# Design review: a minibinder against bacterial DNA polymerase III subunit chi

Target sequence: MVEIGFYHLTRSRIEDALPRLLEKALSLGHRMVVRVADAERLESLNRHLWTYDPHGFLPHGVRADGFPERQPVFLSTEIENPNRADVLVLVGETGVPEIEGFARVVDLFDGDDREAVEAARARWRAWQRAGHALAYYQQEDSGAWRRAR

Starting binder sequence: MKAHVRAKDENSEPHTVSFDVPDNATEDEIIDAIEEALKKVFPDKKILAYFFFTDNGPAVRVKIEDRKR

Backbone model:
Amino acid sequence: MVEIGFYHLTRSRIEDALPRLLEKALSLGHRMVVRVADAERLESLNRHLWTYDPHGFLPHGVRADGFPERQPVFLSTEIENPNRADVLVLVGETGVPEIEGFARVVDLFDGDDREAVEAARARWRAWQRAGHALAYYQQEDSGAWRRAR
Amino acid sequence: MKAHVRAKDENSEPHTVSFDVPDNATEDEIIDAIEEALKKVFPDKKILAYFFFTDNGPAVRVKIEDRKR
């Protein structure tokens, strides 16, 4: 059984929400894989993790950086777990990936993109049938998250 | 042991350096050695923050502004 949270973004882009989520998870002792199937988007997010905080950054790496097993946050176009992560973060996922290797999934999707919403619903149905523990969060006007299901 | 460092400069550009540190170095000694190495390897860069890991330890994040005295 995997614990899965679906995050329906309506007040911010995934790029804006992701650093705060990763910082929180790191502070709690988690290690993450961030799956971004689109290589161009992965490159953009990789740059963003260096730049979102003018005075700091998130410790992270991609395959080209080496030492995948040592990265606290590993960004990949594949579903893989080289860094012994307990959390898989899905960014703009369009399919229904295999998730059984992780304790938790964070599923971030753009609420303004109809295809993204439909893909998220397909994942919800598939993982509900598989018996996973599902939660659904909606973004409030403040940017905070409210559990709707 | 090796220290592997990934650093961010004032233009938010990443830089990587690896170098040997004594096996018995404390975290503070490793941090001091890293900052000296960064000045030598990237003399034209203002480094704002970095993380490092050694052969046996977890990644450690350092913001240089937090270390100013």

All structures and outcomes here reflect how a computational model saw the interface, and none was measured in a laboratory.

## Strand 3 and the target's F57 loop

The first variant changed the binder from F to Y at position 51, D to E at 55 and K to P at 68. F51, on strand 3, had rested against target F57 and P59. In the loops, D55 had made a backbone hydrogen bond to target R70, and K68 had no lasting contact. Predicted binding was improved, and this became the baseline. Y51 kept the packing and added hydrogen bonds to target Q71 and the H60 backbone, while E55 only grazed R70. The new hydroxyl was the likeliest cause, though it was not tested alone.

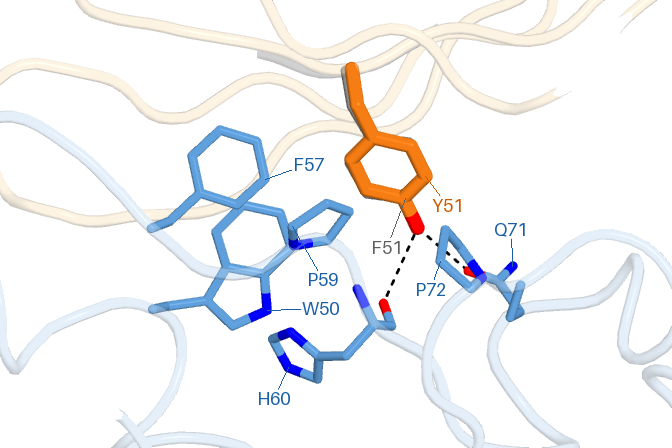
F to Y at position 51 near target F57, P59, H60 and Q71, with the old side chain gray, the new one orange and target residues blue. Each close-up shows one of several predicted models, with close polar atoms joined by dashes; some don't hold up in repeat predictions, and the text doesn't count them.

Next came Y to H at position 50, which had brushed target F57, and Y to G at the newly hydrogen-bonded position 51. The pair was predicted to weaken binding severely. No reliable pose emerged, plausibly because glycine offered neither ring nor hydroxyl and tends to destabilize strands.

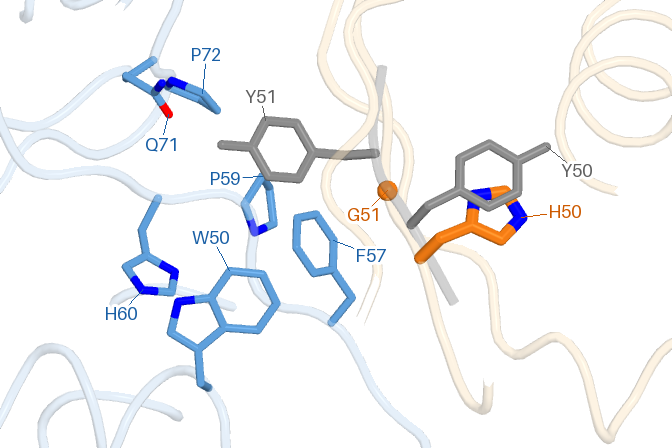
Y to G at position 51 and Y to H at 50, near target F57 and P59.

Another variant combined A to G at position 7 with A to R at 49, Y to R at 51 and K to R at 63. A49 and Y51 had both lain against target F57, while A7 had skimmed target W50, and K63 target H55 and G56. Predicted binding was sharply reduced. The binder could not be placed with confidence; two long, charged side chains may have been a poor match for the nonpolar F57 ring.

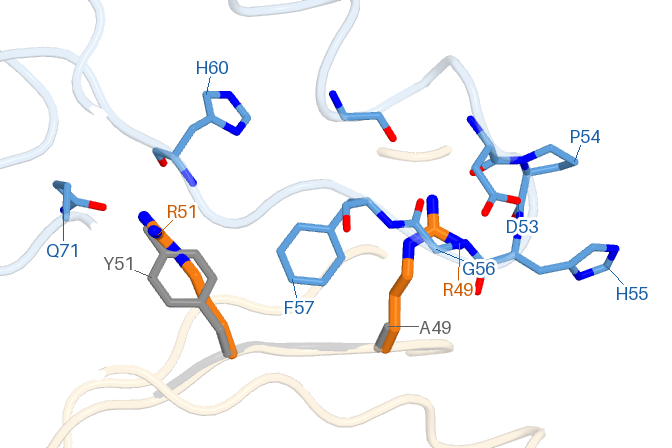
Y to R at position 51 and A to R at 49, overlaid on the baseline pose near target F57 and H60.

## The helix behind the interface

The edits I to V at position 30 and I to Q at 31 altered helix 1, where neither residue had steadily touched the target. They were predicted to strengthen binding and entered the baseline. The new residues also stayed clear of the target, and binder K8 lost its packing against target F57, so the contacts did not explain the gain.

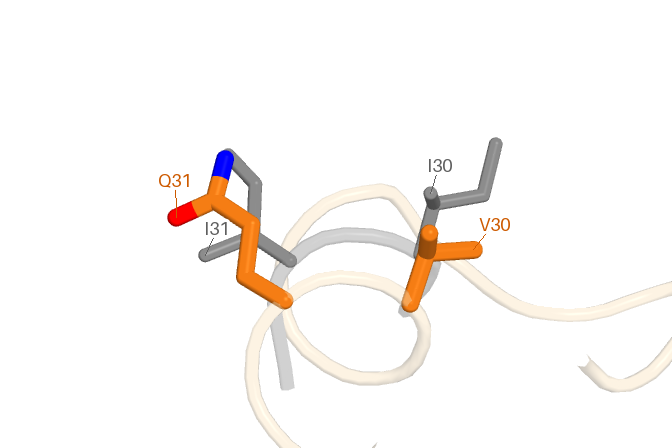
I to V at position 30 and I to Q at 31, with no target residue nearby.

## The sheet facing target W50, D65 and F67

F to M at position 53 was tried with A to I at 7 and K to A at 63. F53 had leaned on target F67 and R70, whereas the other two had made only glancing contacts. This variant was predicted to impair binding greatly. Its pose was uncertain. Flexible methionine may have replaced the flat ring poorly, although the other edits could have contributed.

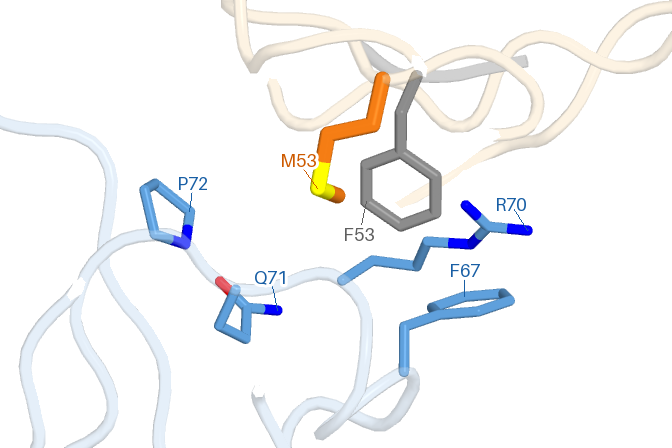
F to M at position 53, near target F67 and R70.

R to V at position 6 came with K to S at 63 and E to V at 65. R6, on strand 1, had packed against target W50, formed a salt bridge with D65 and hydrogen-bonded to the H60 backbone. Binder K63 and E65 had lightly touched target H55. Predicted binding was much reduced. V6 retained only W50, which suggested that the lost polar bonds mattered, even though binder K8 regained target F57.

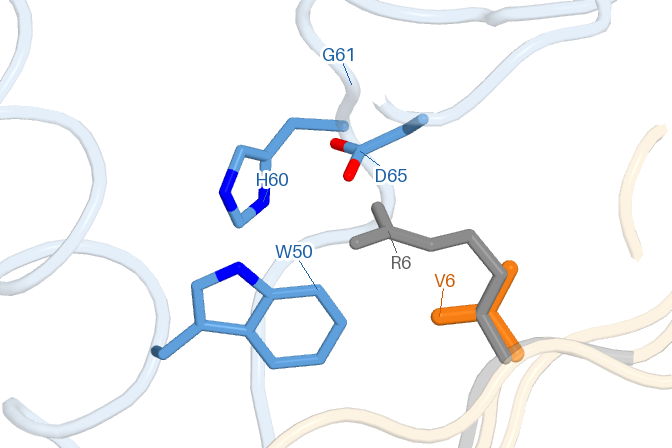
R to V at position 6, near target W50, H60 and D65.

## The loop beside target P72

The next edits were T to A at position 16, N to D at 24, D to E at 28 and A to V at 59. A59 had sat against target P72, T16 had grazed target D65, and the others had no stable contact. The set was predicted to improve binding and was carried forward as the baseline. V59 still met P72, and target F57 gained packing from binder K8 while losing it from R61. Valine may have filled the space beside the proline better, but its effect was not isolated.

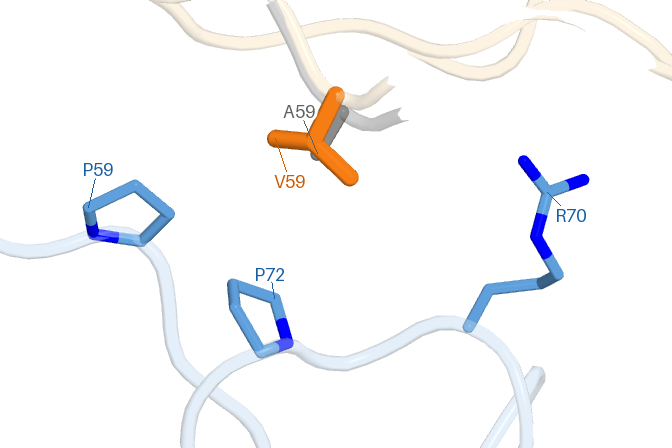
A to V at position 59, near target P59, R70 and P72.

## Polar contacts across the sheet

One variant made the edits R to K at position 6, A to Q at 7, K to L at 8 and Y to Q at 51. R6 and Y51 had both bonded to target H60. K8, beside the lightly engaged A7, had hydrogen-bonded to the backbones of target W50, D53 and G56. Predicted binding was greatly reduced, and no dependable pose was found. Leucine's side chain cannot donate hydrogen bonds, which was probably one of several losses.

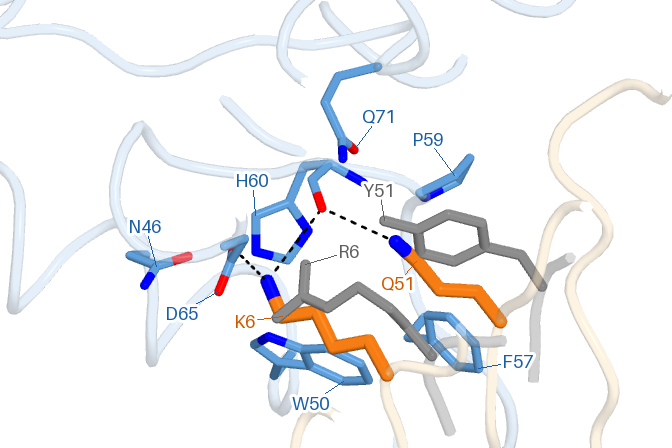
R to K at position 6 and Y to Q at 51, near target W50, H60 and D65.

R to E at position 6 was then combined with P to K at 14, A to T at 16 and Y to F at 51. R6 had paired with target D65, P14 had rested on target W50, and Y51 had bonded to target H60 and Q71; A16 had no steady partner. Together the edits were predicted to weaken binding markedly. E6 put a negative charge near D65, and F51 packed without hydrogen bonds. These changes apparently outweighed a new salt bridge from binder K14 to D65.

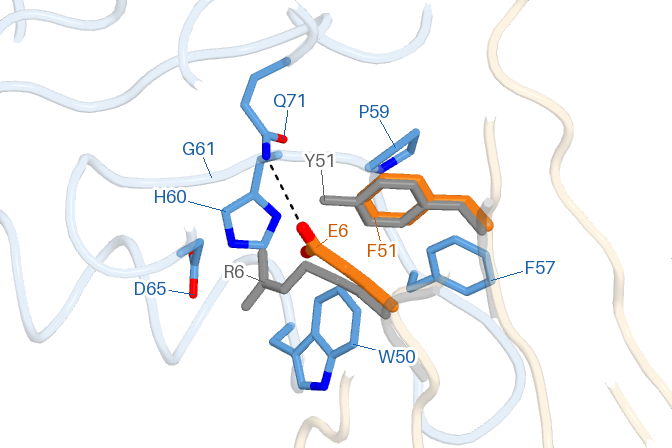
Y to F at position 51 and R to E at 6, near target F57, D65 and Q71.

A further variant carried H to F at position 4, F to D at 53, R to I at 61 and K to H at 63. H4 and F53 had contacted target F67, and K63 target H55. R61, on strand 4, had formed a salt bridge with target E23, bonded to the F57 backbone and lain against P59. The combination was predicted to impair binding badly. With no trustworthy pose, likely causes included losing arginine's polar bonds and placing an acid beside F67.

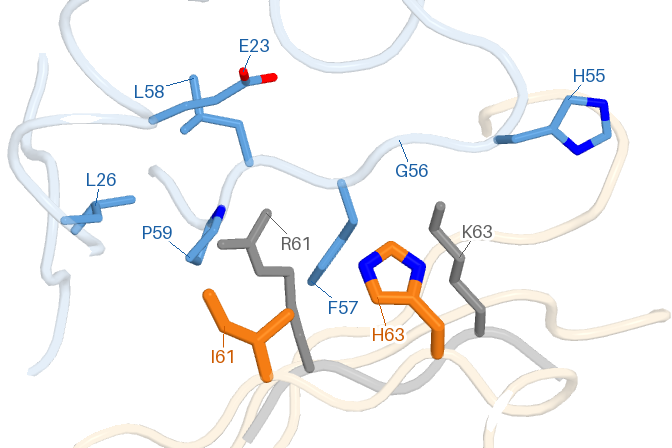
R to I at position 61 and K to H at 63, near target E23, H55 and F57.

## The target's R70 edge and the neighbouring binder strands

E to D at position 55 was paired with E to A at 65. E55 had bonded through its backbone to target R70, and E65 had skimmed target H55. Predicted binding was essentially unchanged, so the baseline stayed. D55 touched R70 only faintly and A65 had no regular contact, suggesting that neither glutamate was essential.

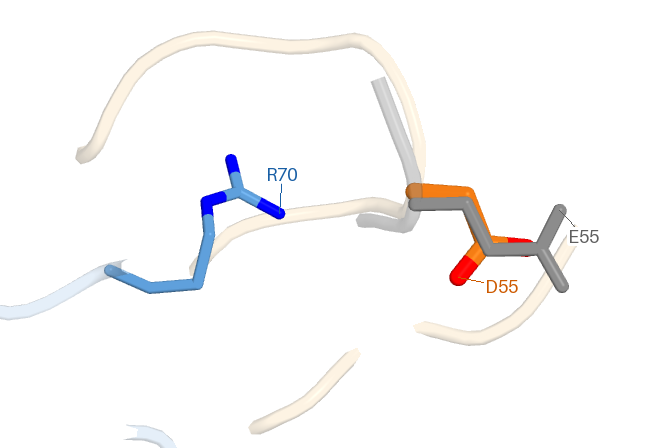
E to D at position 55, beside target R70.

The same two edits were tried with V to A at position 5, a strand 1 residue without a steady target partner. Predicted binding again held about level, and the edits were not kept. This time D55 preserved the R70 bond, consistent with a backbone contact that depended little on side-chain length.

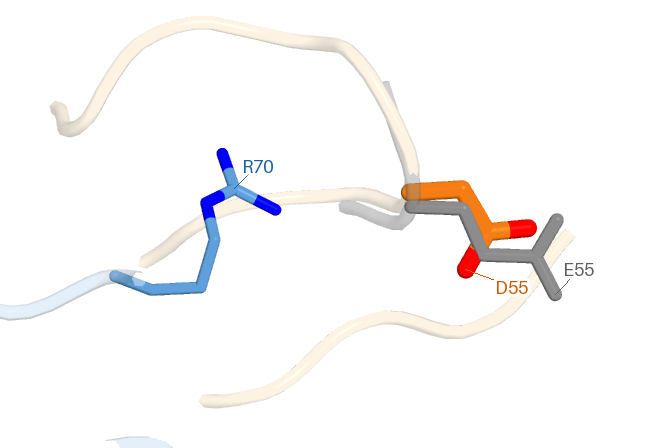
E to D at position 55, shown with target R70.

Y to L at position 51, F to Y at 53, V to A at 59 and R to A at 61 altered residues that had together covered target F57, P59, F67 and P72. They were predicted to weaken binding drastically, and the pose was unresolved. Because earlier baselines had tolerated A59, suspicion fell on the other edits, particularly those removing the polar groups of Y51 and R61.

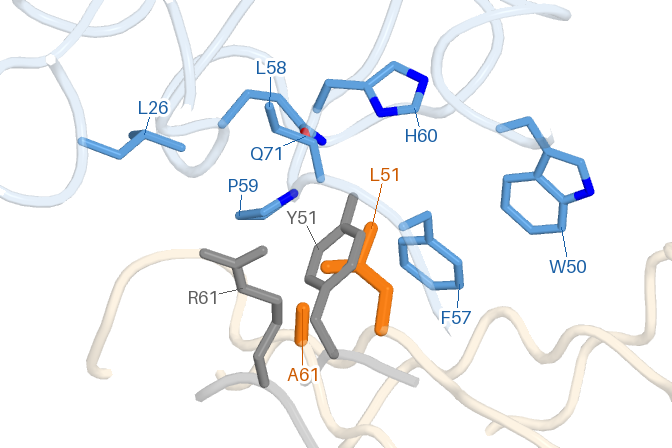
Y to L at position 51 and R to A at 61, near target F57, P59 and Q71.

Another set comprised A to I at position 7, L to A at 48, F to L at 53 and V to F at 59. A7 and L48 had brushed target W50 and P54, respectively; F53 had met target F67 and R70, and V59 target P72. Predicted binding was steeply reduced. No convincing placement emerged, perhaps because position 53 lost a useful ring while position 59 gained one too bulky for its space.

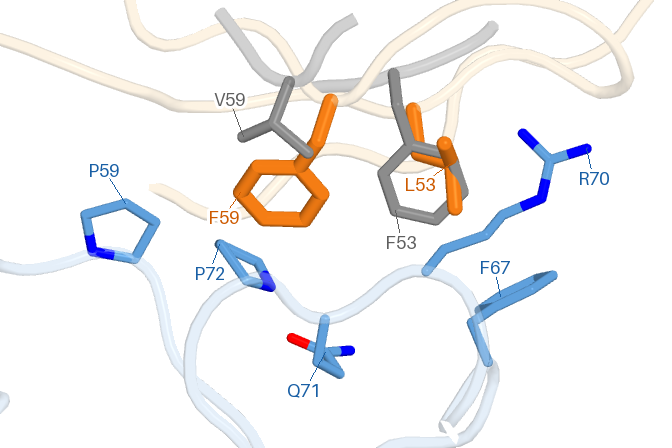
V to F at position 59 and F to L at 53, near target F67 and P72.

E to N at position 13, which had no consistent contact, accompanied E to D at 55, the partner of target R70. Predicted binding was little changed, and the baseline was retained. N13 remained unengaged and D55 just reached R70, again suggesting that either acid served.

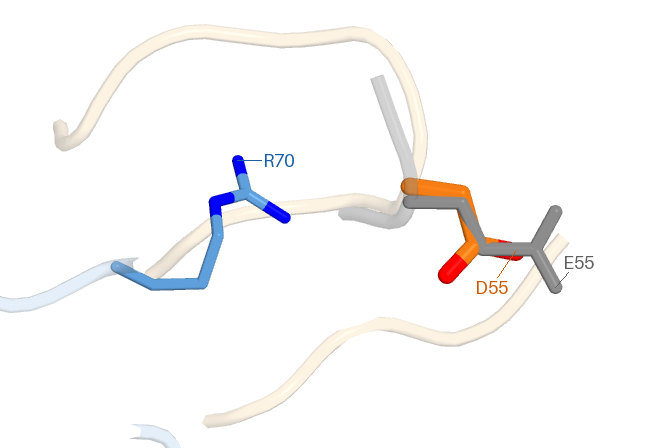
E to D at position 55, next to target R70.

S to T at position 12 and P to W at 14 joined Y to V at 51 and R to H at 61. On strand 2, S12 had touched target T51 and P14 target W50, while Y51 and R61 had shared target F57 and P59. The variant was predicted to impair binding severely. Its pose was unreliable, possibly because valine and histidine could not reproduce the reach and bonding of tyrosine and arginine.

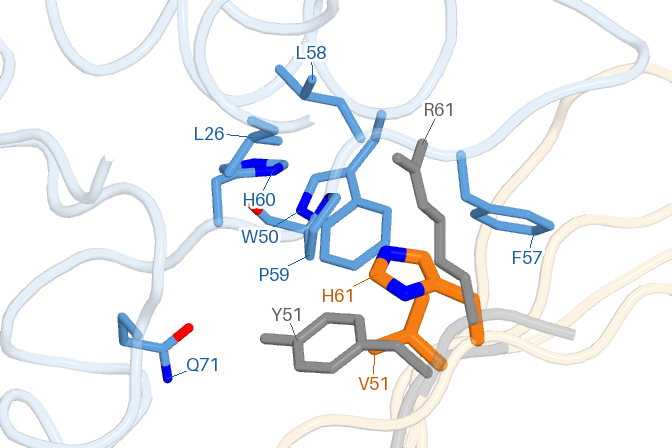
R to H at position 61 and Y to V at 51, near target F57, P59 and H60.

## The whole interface

The best design carried Y51, E55 and P68, then V30 and Q31, then A16, D24, E28 and V59. Its predicted binding was greatly improved over the start, and its interface was modelled with confidence.

Final binder sequence: MKAHVRAKDENSEPHAVSFDVPDDATEEEVQDAIEEALKKVFPDKKILAYYFFTENGPVVRVKIEDRPR

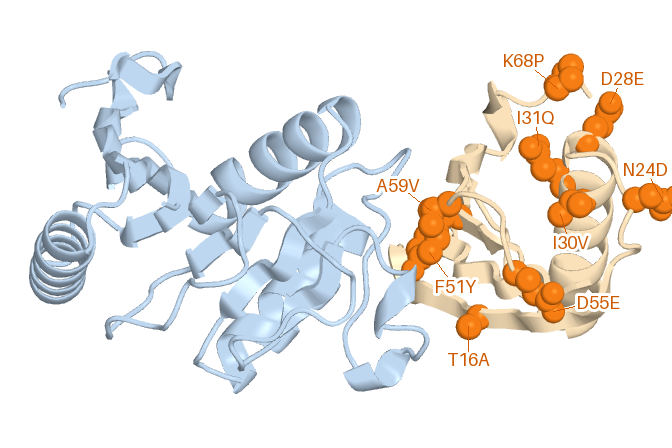
The final complex, with the target pale blue, the binder pale orange and side chains that differ from the start as orange spheres.

The predictions favored a sheet that combined packing with hydrogen bonds to the target's exposed loop backbone. They preferred tyrosine at binder position 51, with its ring on target F57 and P59 and its hydroxyl available to H60 and Q71. Long, positive side chains surrounded it: R6 for target D65 and H60, K8 for the backbones of target W50, D53 and G56, and R61 for target E23 and F57. Phenylalanine at 53 covered target F67 and R70, a small nonpolar residue at 59 met target P72, and the binder backbone at 54, 55 and 57 held R70.

Binder positions 5, 13, 55 and 65 tolerated the edits tried. The predictions disfavored an acid or a short side chain at 6, nonaromatic residues at 51, and replacement of F53 or R61, although each of these warnings came from variants with several edits.